# Substitutions in a nanobody designed against CopG

Target, the CopG protein: MNRRHFFKSAGALAALSALPTMPALAAPAGPEVQVFKSPTCGCCGAWVEHMRAAGFTVKVTEVDDTTAARKRLGLPDRYGSCHTATVGGYVLEGHVPAAEVKRLLAAKPKAIGLAVPGMPPSAPGMDVPGRKDPYQVLLVDSTGQSTVFANYPK

Starting nanobody (both chains numbered sequentially, not by an antibody scheme): QVQLVESGGGLVQAGDSLRVSCAGSGFTFKYYTTGWFRQAPGKEREFVASIAGERYTNYADSVRGRFTISRDNAESMMYLQMNSLKPEDTAVYYCAAWFSEDGRLRSLSEILYWGQGTQVTVSS

Co-folded model of the target and the binder:
Amino acid sequence: MNRRHFFKSAGALAALSALPTMPALAAPAGPEVQVFKSPTCGCCGAWVEHMRAAGFTVKVTEVDDTTAARKRLGLPDRYGSCHTATVGGYVLEGHVPAAEVKRLLAAKPKAIGLAVPGMPPSAPGMDVPGRKDPYQVLLVDSTGQSTVFANYPK
Amino acid sequence: QVQLVESGGGLVQAGDSLRVSCAGSGFTFKYYTTGWFRQAPGKEREFVASIAGERYTNYADSVRGRFTISRDNAESMMYLQMNSLKPEDTAVYYCAAWFSEDGRLRSLSEILYWGQGTQVTVSS
């Protein structure tokens, strides 16, 4: 007369294991990336997806004038690209590889942030097929001067 | 291999409509600004229309109100609907792709990819 006790235990275990084990409930990775871009910039959107694929949470604010956003964030115009972002108190200008953003956040140097000036064809989010053009990721210090943080291609 | 392939050109009469198409392959279409250019015999290649993002369009003044650019990013297709055609619209029409922040072009040297062109001829 006790066959009903056996069925209750089996059904409950199967249902619980299917629902609560989703990896998406893991604690959020580090600080959010805030991006300022023109609504017409398609390669900026591709860079946003590059960052998301690397595990960043990214919030996009579309603006008419990305130069104004860069200036407000304190990055000199000579480093300018098609979008400006912030992460963990740093500025990211342009198509900065996610690996370098992670290295920046781990090292926590005293700096404004990182820049990839312009739109180099081989940078992440540009990804022009067949182009391997060299480019540099620059570390921009509090005086607005820069040093090479990374050379690409690796 | 990146390719842009135009189709739909032909001979029509003044006042007619025609739709030309551009098929893209070998790249992620939606991340590019794409557009149409045209070249009449003996003239320089000129801008006709562009589209960026999902709906940001620009037109040359000579075609505004008559031509409509559209894009299907899922199918990697771009279209130019040409209404109220005039003999002055006779040209080879080229599909093009480039990157831009504002959806505009400052120089033809910014164009990354060109199609081979499709002939549109508008007779009186």
């Amino acid at each position: 007369m006790n066959r009903r006790h056996f069925f209750k235990s089996a059904g409950a275990l199967a249902a619980l294991s299917a629902l609560p084990t989703m990896p998406a409930l893991a604690a959020p990775a580090g600080p959010e990336v805030q991006v300022f871009k023109s609504p017409t910039c398609g390669c900026c959107g591709a860079w946003v997806e590059h960052m998301r694929a690397a595990g960043f949470t990214v919030k996009v604010t579309e603006v008419d004038d990305t130069t104004a956003a860069r200036k407000r964030l304190g990055l000199p115009d000579r480093y300018g690209s098609c979008h400006t972002a912030t992460v963990g108190g740093y500025v990211l200008e342009g198509h900065v590889p996610a690996a370098e953003v992670k290295r920046l956040l781990a090292a926590k140097p005293k700096a404004i942030g990182l820049a990839v000036p312009g739109m180099p064809p081989s940078a992440p989010g540009m990804d022009v097929p067949g182009r391997k053009d060299p480019y540099q990721v620059l570390l921009v210090d509090s005086t607005g001067q820069s040093t090479v943080f990374a050379n690409y291609p690796k | 291999q990146v390719q842009l392939v135009e189709s739909g050109g032909g001979l029509v009469q003044a006042g007619d409509s025609l739709r030309v198409s551009c098929a893209g392959s070998g790249f992620t279409f939606k991340y590019y600004t794409t557009g149409w250019f045209r070249q009449a015999p003996g003239k320089e290649r000129e801008f006709v229309a562009s589209i960026a993002g999902e709906r940001y369009t620009n037109y040359a003044d000579s075609v505004r109100g008559r031509f409509t650019i559209s894009r299907d990013n899922a199918e990697s297709m771009m279209y130019l609907q040409m209404n109220s055609l005039k003999p002055e619209d006779t040209a080879v029409y080229y599909c093009a792709a480039w990157f831009s922040e504002d959806g505009r072009l400052r120089s033809l040297s910014e164009i990354l990819y060109w199609g081979q062109g499709t002939q549109v001829t508008v007779s009186s």

All structures and effects on binding described here were predicted by computation, and none was measured.

## Y56L

Y56L, in the nanobody's CDR2, was predicted to be severely damaging. The tyrosine had rested against the target's P39 and T40, whereas leucine gave no reliable docked arrangement. Aromatic rings stack well on proline, which a branched side chain probably could not reproduce. The starting design remained the incumbent, the best design so far.

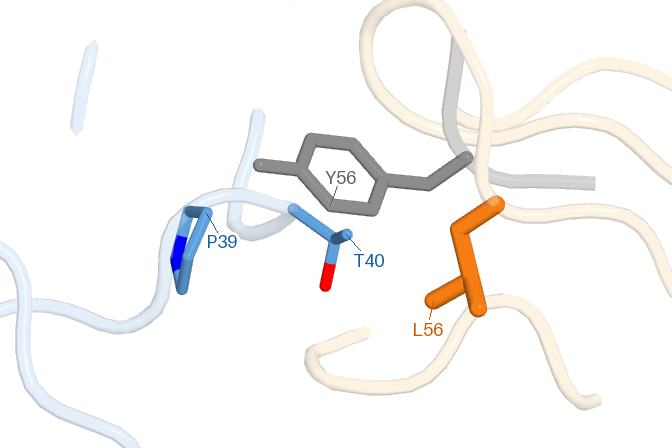
Y56L beside target P39 and T40, with the old side chain gray, the new one orange and target residues blue. In every panel, a dashed line is a polar contact in that particular model; the text goes by what most predictions agree on, which may be fewer bonds.

## L112Y

In CDR3, L112Y was predicted to be advantageous. Leucine had only grazed the target's V128, while tyrosine packed against it, plausibly because the ring reached farther and offered a broader surface. Nanobody F99 also gained contact with target M119, and nanobody E101 with target T66. This candidate became the incumbent.

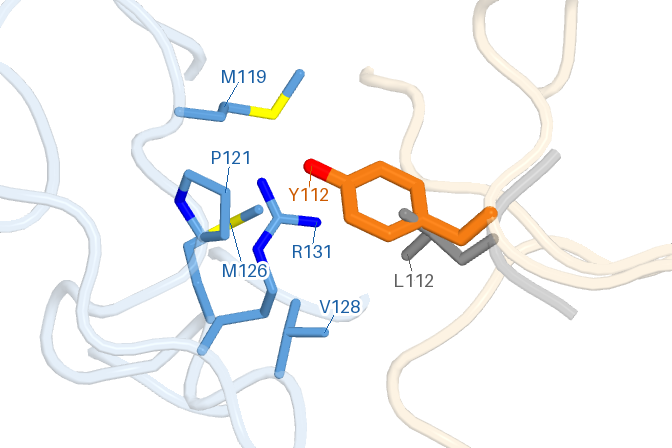
L112Y with target M119, P121, M126, V128 and R131.

## Y112T

Y112T was predicted to be highly damaging relative to that incumbent. Tyrosine had covered the target's V128, but with threonine the complex could not be modelled with confidence. A short, partly polar side chain was presumably ill suited to reaching this hydrophobic spot, and Y112 stayed.

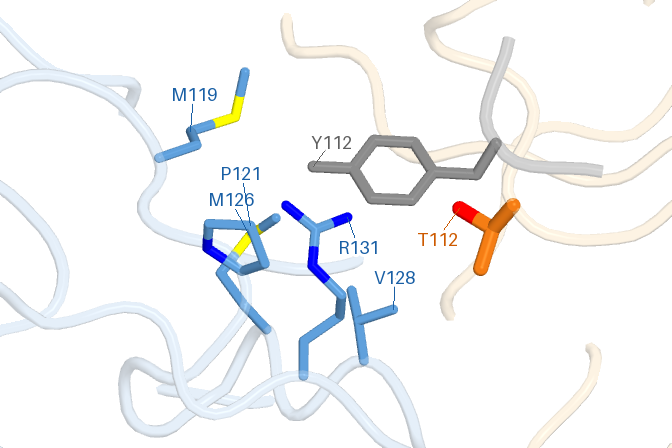
Y112T with target M119, P121, M126, V128 and R131.

## E101G

The CDR3 substitution E101G was predicted to be tolerated, leaving the incumbent in place. Glycine gave up the glutamate's hydrogen bond to target T66 and its packing against target T66 and C82, but kept the backbone hydrogen bonds to target S38 and T40. The main chain therefore seemed to matter more here than the side chain.

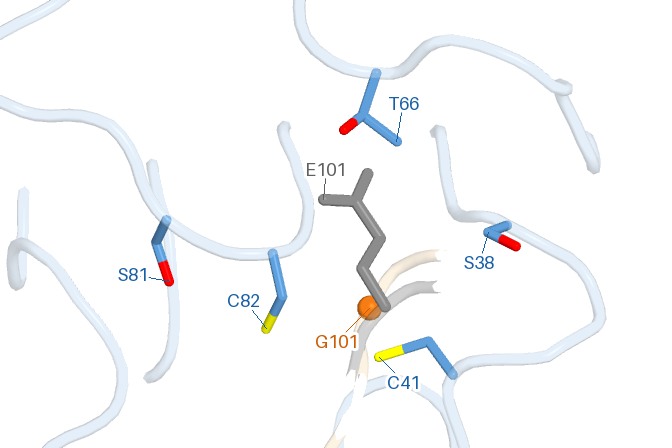
E101G near target S38, C41, T66, S81 and C82.

## E101D

E101D was predicted to be neutral. The shorter acid lost contact with the target's T66, lay against its C41 and C82, and preserved the backbone bonds to its S38 and T40. Reaching T66 again appeared dispensable. The incumbent kept its glutamate.

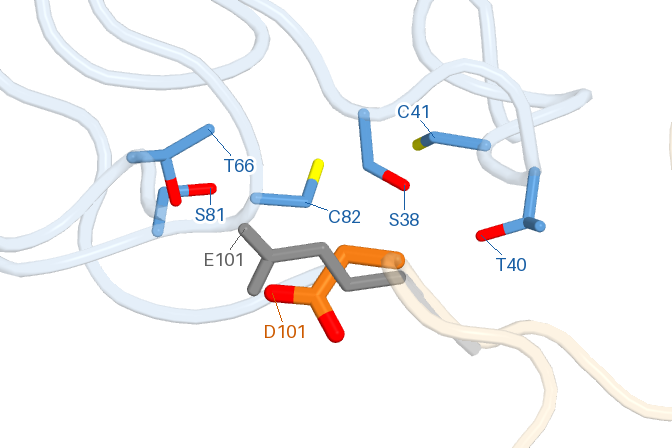
E101D near target S38, T40, C41, T66, S81 and C82.

## E101S + Y113W

Together, the CDR3 substitutions E101S + Y113W were predicted to be advantageous. Of the glutamate's contacts, serine retained only packing against target C82 in this model. Tryptophan settled onto target V128 and P129, which tyrosine had merely brushed. Its larger ring could plausibly bury more of that nonpolar surface, but neither substitution was tested alone, so the credit belonged to the pair. Both entered the incumbent.

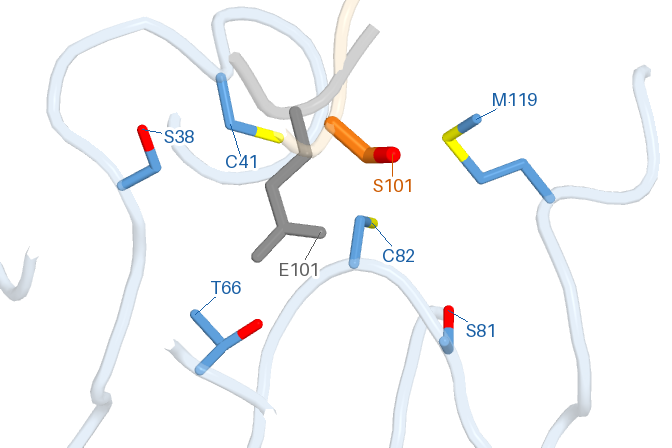
E101S near target S38, C41, T66, S81, C82 and M119.

## G53S

G53S, in CDR2, was predicted to be tolerated. Neither residue made lasting contact with the target, and the loop apparently had room for a small side chain. With nothing gained, the incumbent stood.

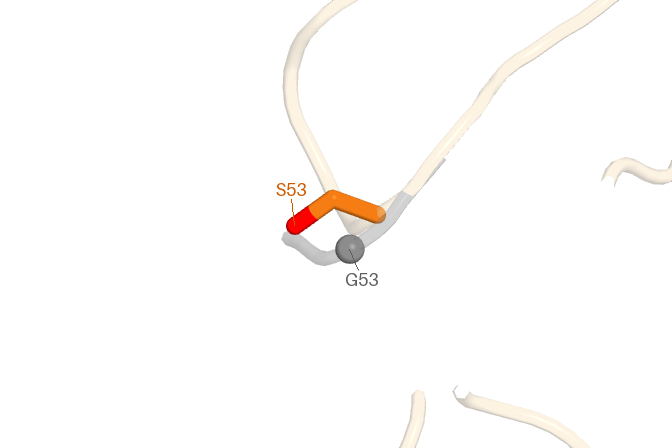
G53S, with no target residue close enough to be drawn.

## F99Y

No appreciable change was predicted for F99Y in CDR3. Like phenylalanine, tyrosine nestled against the target's C43, M126 and V128. It added a hydrogen bond to the backbone of target M126 but lost contact with target M119. The shared ring probably did most of the work, and F99 was retained.

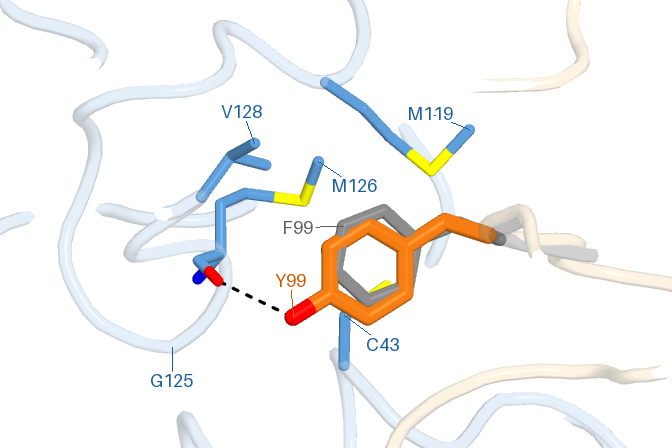
F99Y among target C43, M119, G125, M126 and V128.

## S100G

S100G, also in CDR3, was predicted to be damaging and was not kept. Serine had only lightly touched the target's T40 and C41, and glycine made no persistent contact. So small a loss hardly explained the result, although glycine may have loosened the loop between nanobody F99 and S101.

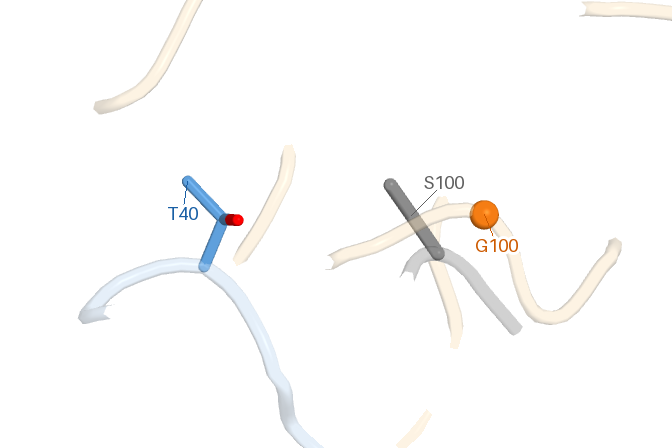
S100G beside target T40.

## T28R

The prediction for T28R, in CDR1, was advantageous. Threonine had made no stable contact, whereas arginine lay along the target's D127, formed a salt bridge with it and hydrogen-bonded to the backbone of target G125. Its length and positive charge appeared well matched to this acidic loop position. Nanobody F27 also came to rest on target P129, and the candidate became the incumbent.

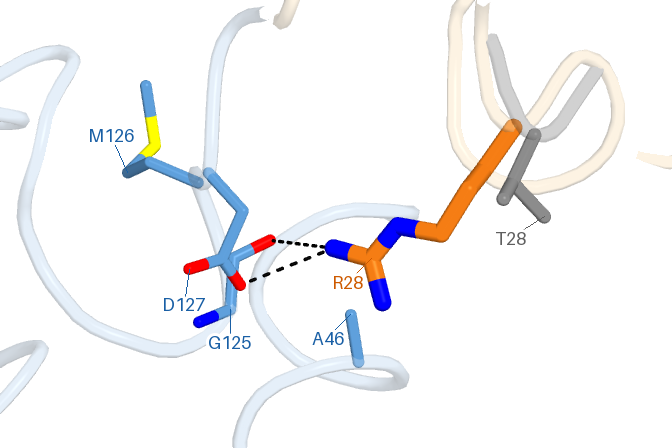
T28R with target A46, G125, M126 and D127.

## Y32R + D102T

Y32R + D102T, in CDR1 and CDR3 respectively, was predicted to be severely damaging. Arginine replaced the tyrosine's glancing contacts along target M126 to P129 with a hydrogen bond to the M126 backbone. Threonine only skimmed target T40, to which the aspartate's backbone had been bonded.

Nanobody R28 also lost its bonds to target G125 and D127, and nanobody F27 left target P129. The new arginine may have disturbed its neighbours, but the damage could not be assigned to either substitution. Both were discarded.

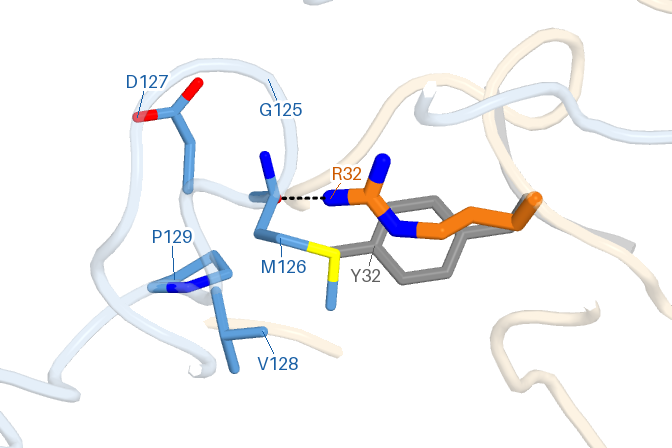
Y32R alongside target G125, M126, D127, V128 and P129.

## F99S

F99S was predicted to be damaging. The ring had fitted against the target's C43, M126 and V128, while serine made only faint contact with its M119 and M126, probably leaving a hydrophobic gap. Nanobody R28 exchanged its bonds to target G125 and D127 for a salt bridge with target E49. New hydrogen bonds from nanobody Y31 and Y32 to the target backbone did not make up the loss, so the incumbent stayed.

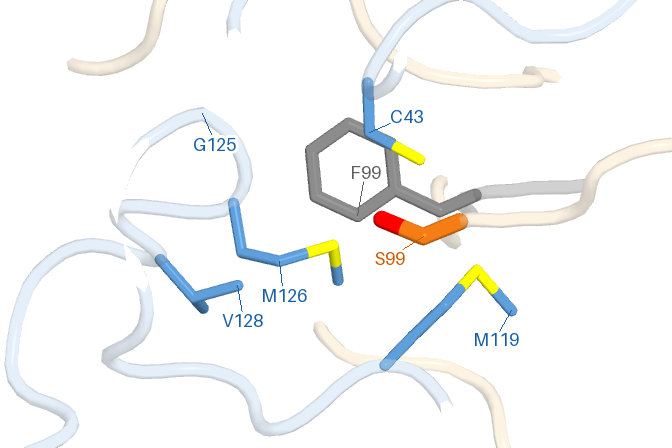
F99S among target C43, M119, G125, M126 and V128.

## R28T + Y112L

The double reversion R28T + Y112L was predicted to be strongly damaging. Threonine lost the arginine's hold on target G125 and D127, leucine scarcely reached target V128, and nanobody F27 slipped off target P129. A new salt bridge between nanobody K30 and target E49 did not compensate. The result agreed with the earlier gains at these positions, and the incumbent was unchanged.

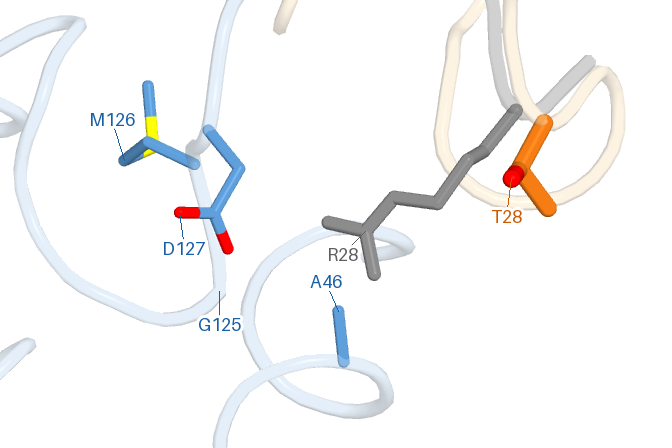
R28T with target A46, G125, M126 and D127.

## F29M

In CDR1, F29M was predicted to be damaging, although neither residue steadily touched the target. Nanobody Y31 gained a backbone bond to target C43, but nanobody F27 lost target P129 and R28 lost its bond to target G125. Phenylalanine at this position often anchors CDR1 to the domain's core, so the effect may have been indirect. F29 was kept.

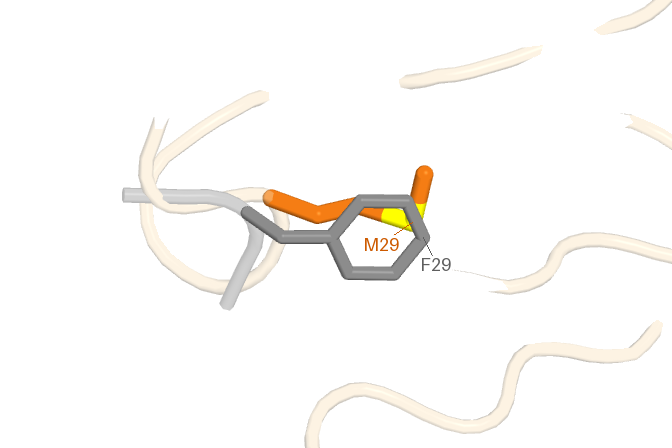
F29M, with no target residue near enough to be drawn.

## Y112L

On its own, Y112L was predicted to be damaging, though less so than the double reversion. Leucine failed to maintain the tyrosine's contact with target V128, and nanobody R28 lost its hydrogen bond to target G125. This supported a separate contribution from the ring, which stayed in the incumbent.

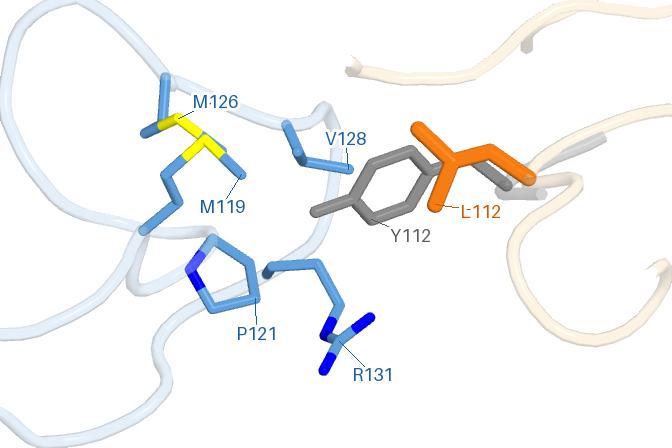
Y112L with target M119, P121, M126, V128 and R131.

## A52T

For A52T, in CDR2, the predicted effect was highly damaging. Alanine and threonine both pressed against the target's T40, so the contacts did not account for the result. The branched side chain may have been too bulky for the space, and the incumbent kept alanine.

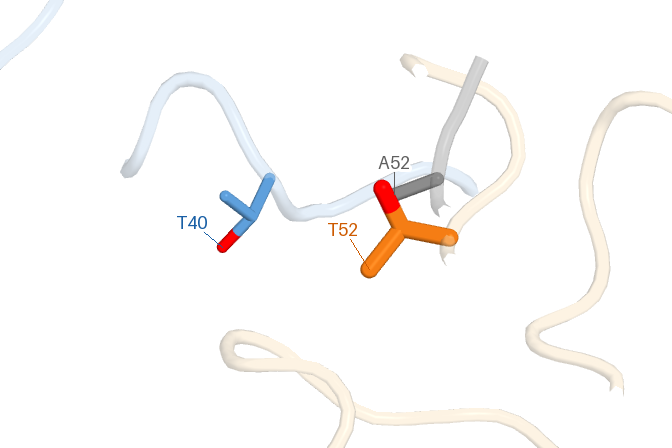
A52T beside target T40.

## Y32S

Y32S was predicted to be tolerated. Serine lost the tyrosine's marginal contacts along target M126 to P129, while nanobody Y31 gained a backbone bond to target C43 and Y112 picked up target P121. The ring at position 32 seemed dispensable, but the candidate did not displace the incumbent.

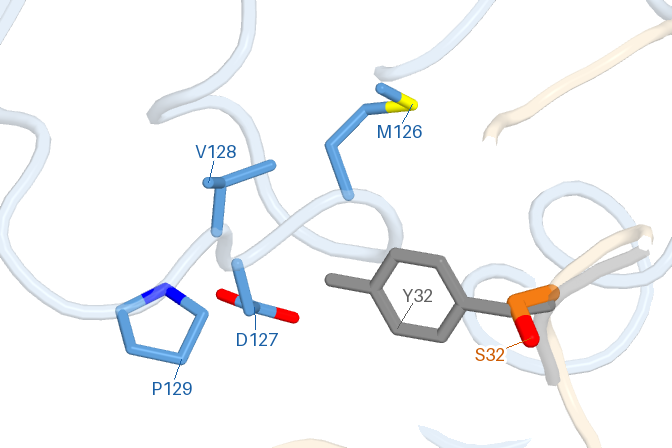
Y32S alongside target M126, D127, V128 and P129.

## The final design

The best design overall carried T28R + E101S + L112Y + Y113W. It was predicted to be far better than the starting nanobody, and its interface was modelled with confidence.

Final sequence: QVQLVESGGGLVQAGDSLRVSCAGSGFRFKYYTTGWFRQAPGKEREFVASIAGERYTNYADSVRGRFTISRDNAESMMYLQMNSLKPEDTAVYYCAAWFSSDGRLRSLSEIYWWGQGTQVTVSS

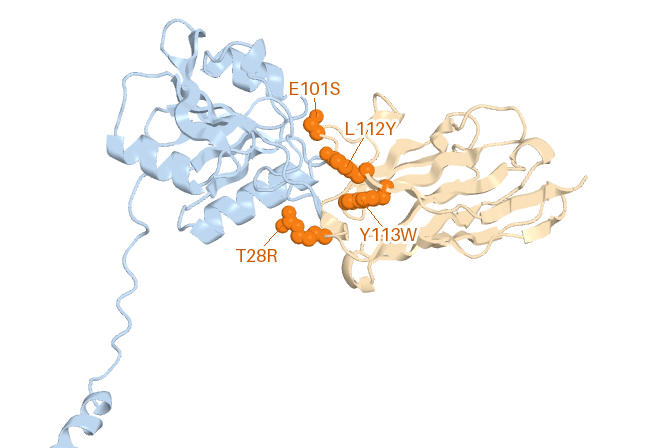
The whole final complex, with the target pale blue, the nanobody pale orange and side chains that differ from the start as orange spheres.

## What CopG wants from a binder

The predictions favored aromatic side chains over the target's C43, M126, V128 and P129. Nanobody position 99 accepted phenylalanine or tyrosine, and position 112 preferred tyrosine to leucine or threonine. W113, gained together with S101, covered target V128 and P129, with nanobody V2 and F27 also meeting that proline. Beside this patch, arginine was favored at nanobody position 28, where it reached target D127 and G125.

Around the target's P39 and T40, the predictions favored tyrosine at nanobody position 56 and a small alanine at 52. In the final model, the backbone of nanobody S101, D102 and G103 hydrogen-bonded to target T40, with S101 also bonding to target S38, and the side chain at 101 could vary. Nanobody Y31 lay against the target's helical G42, A46 and E49 and hydrogen-bonded to E49, though it was never substituted.

The predictions argued against removing the rings at nanobody positions 56, 99 and 112, enlarging A52 to threonine, or combining Y32R with D102T. They also favored keeping nanobody F29 and S100, which hardly met the target but may have held their loops in shape.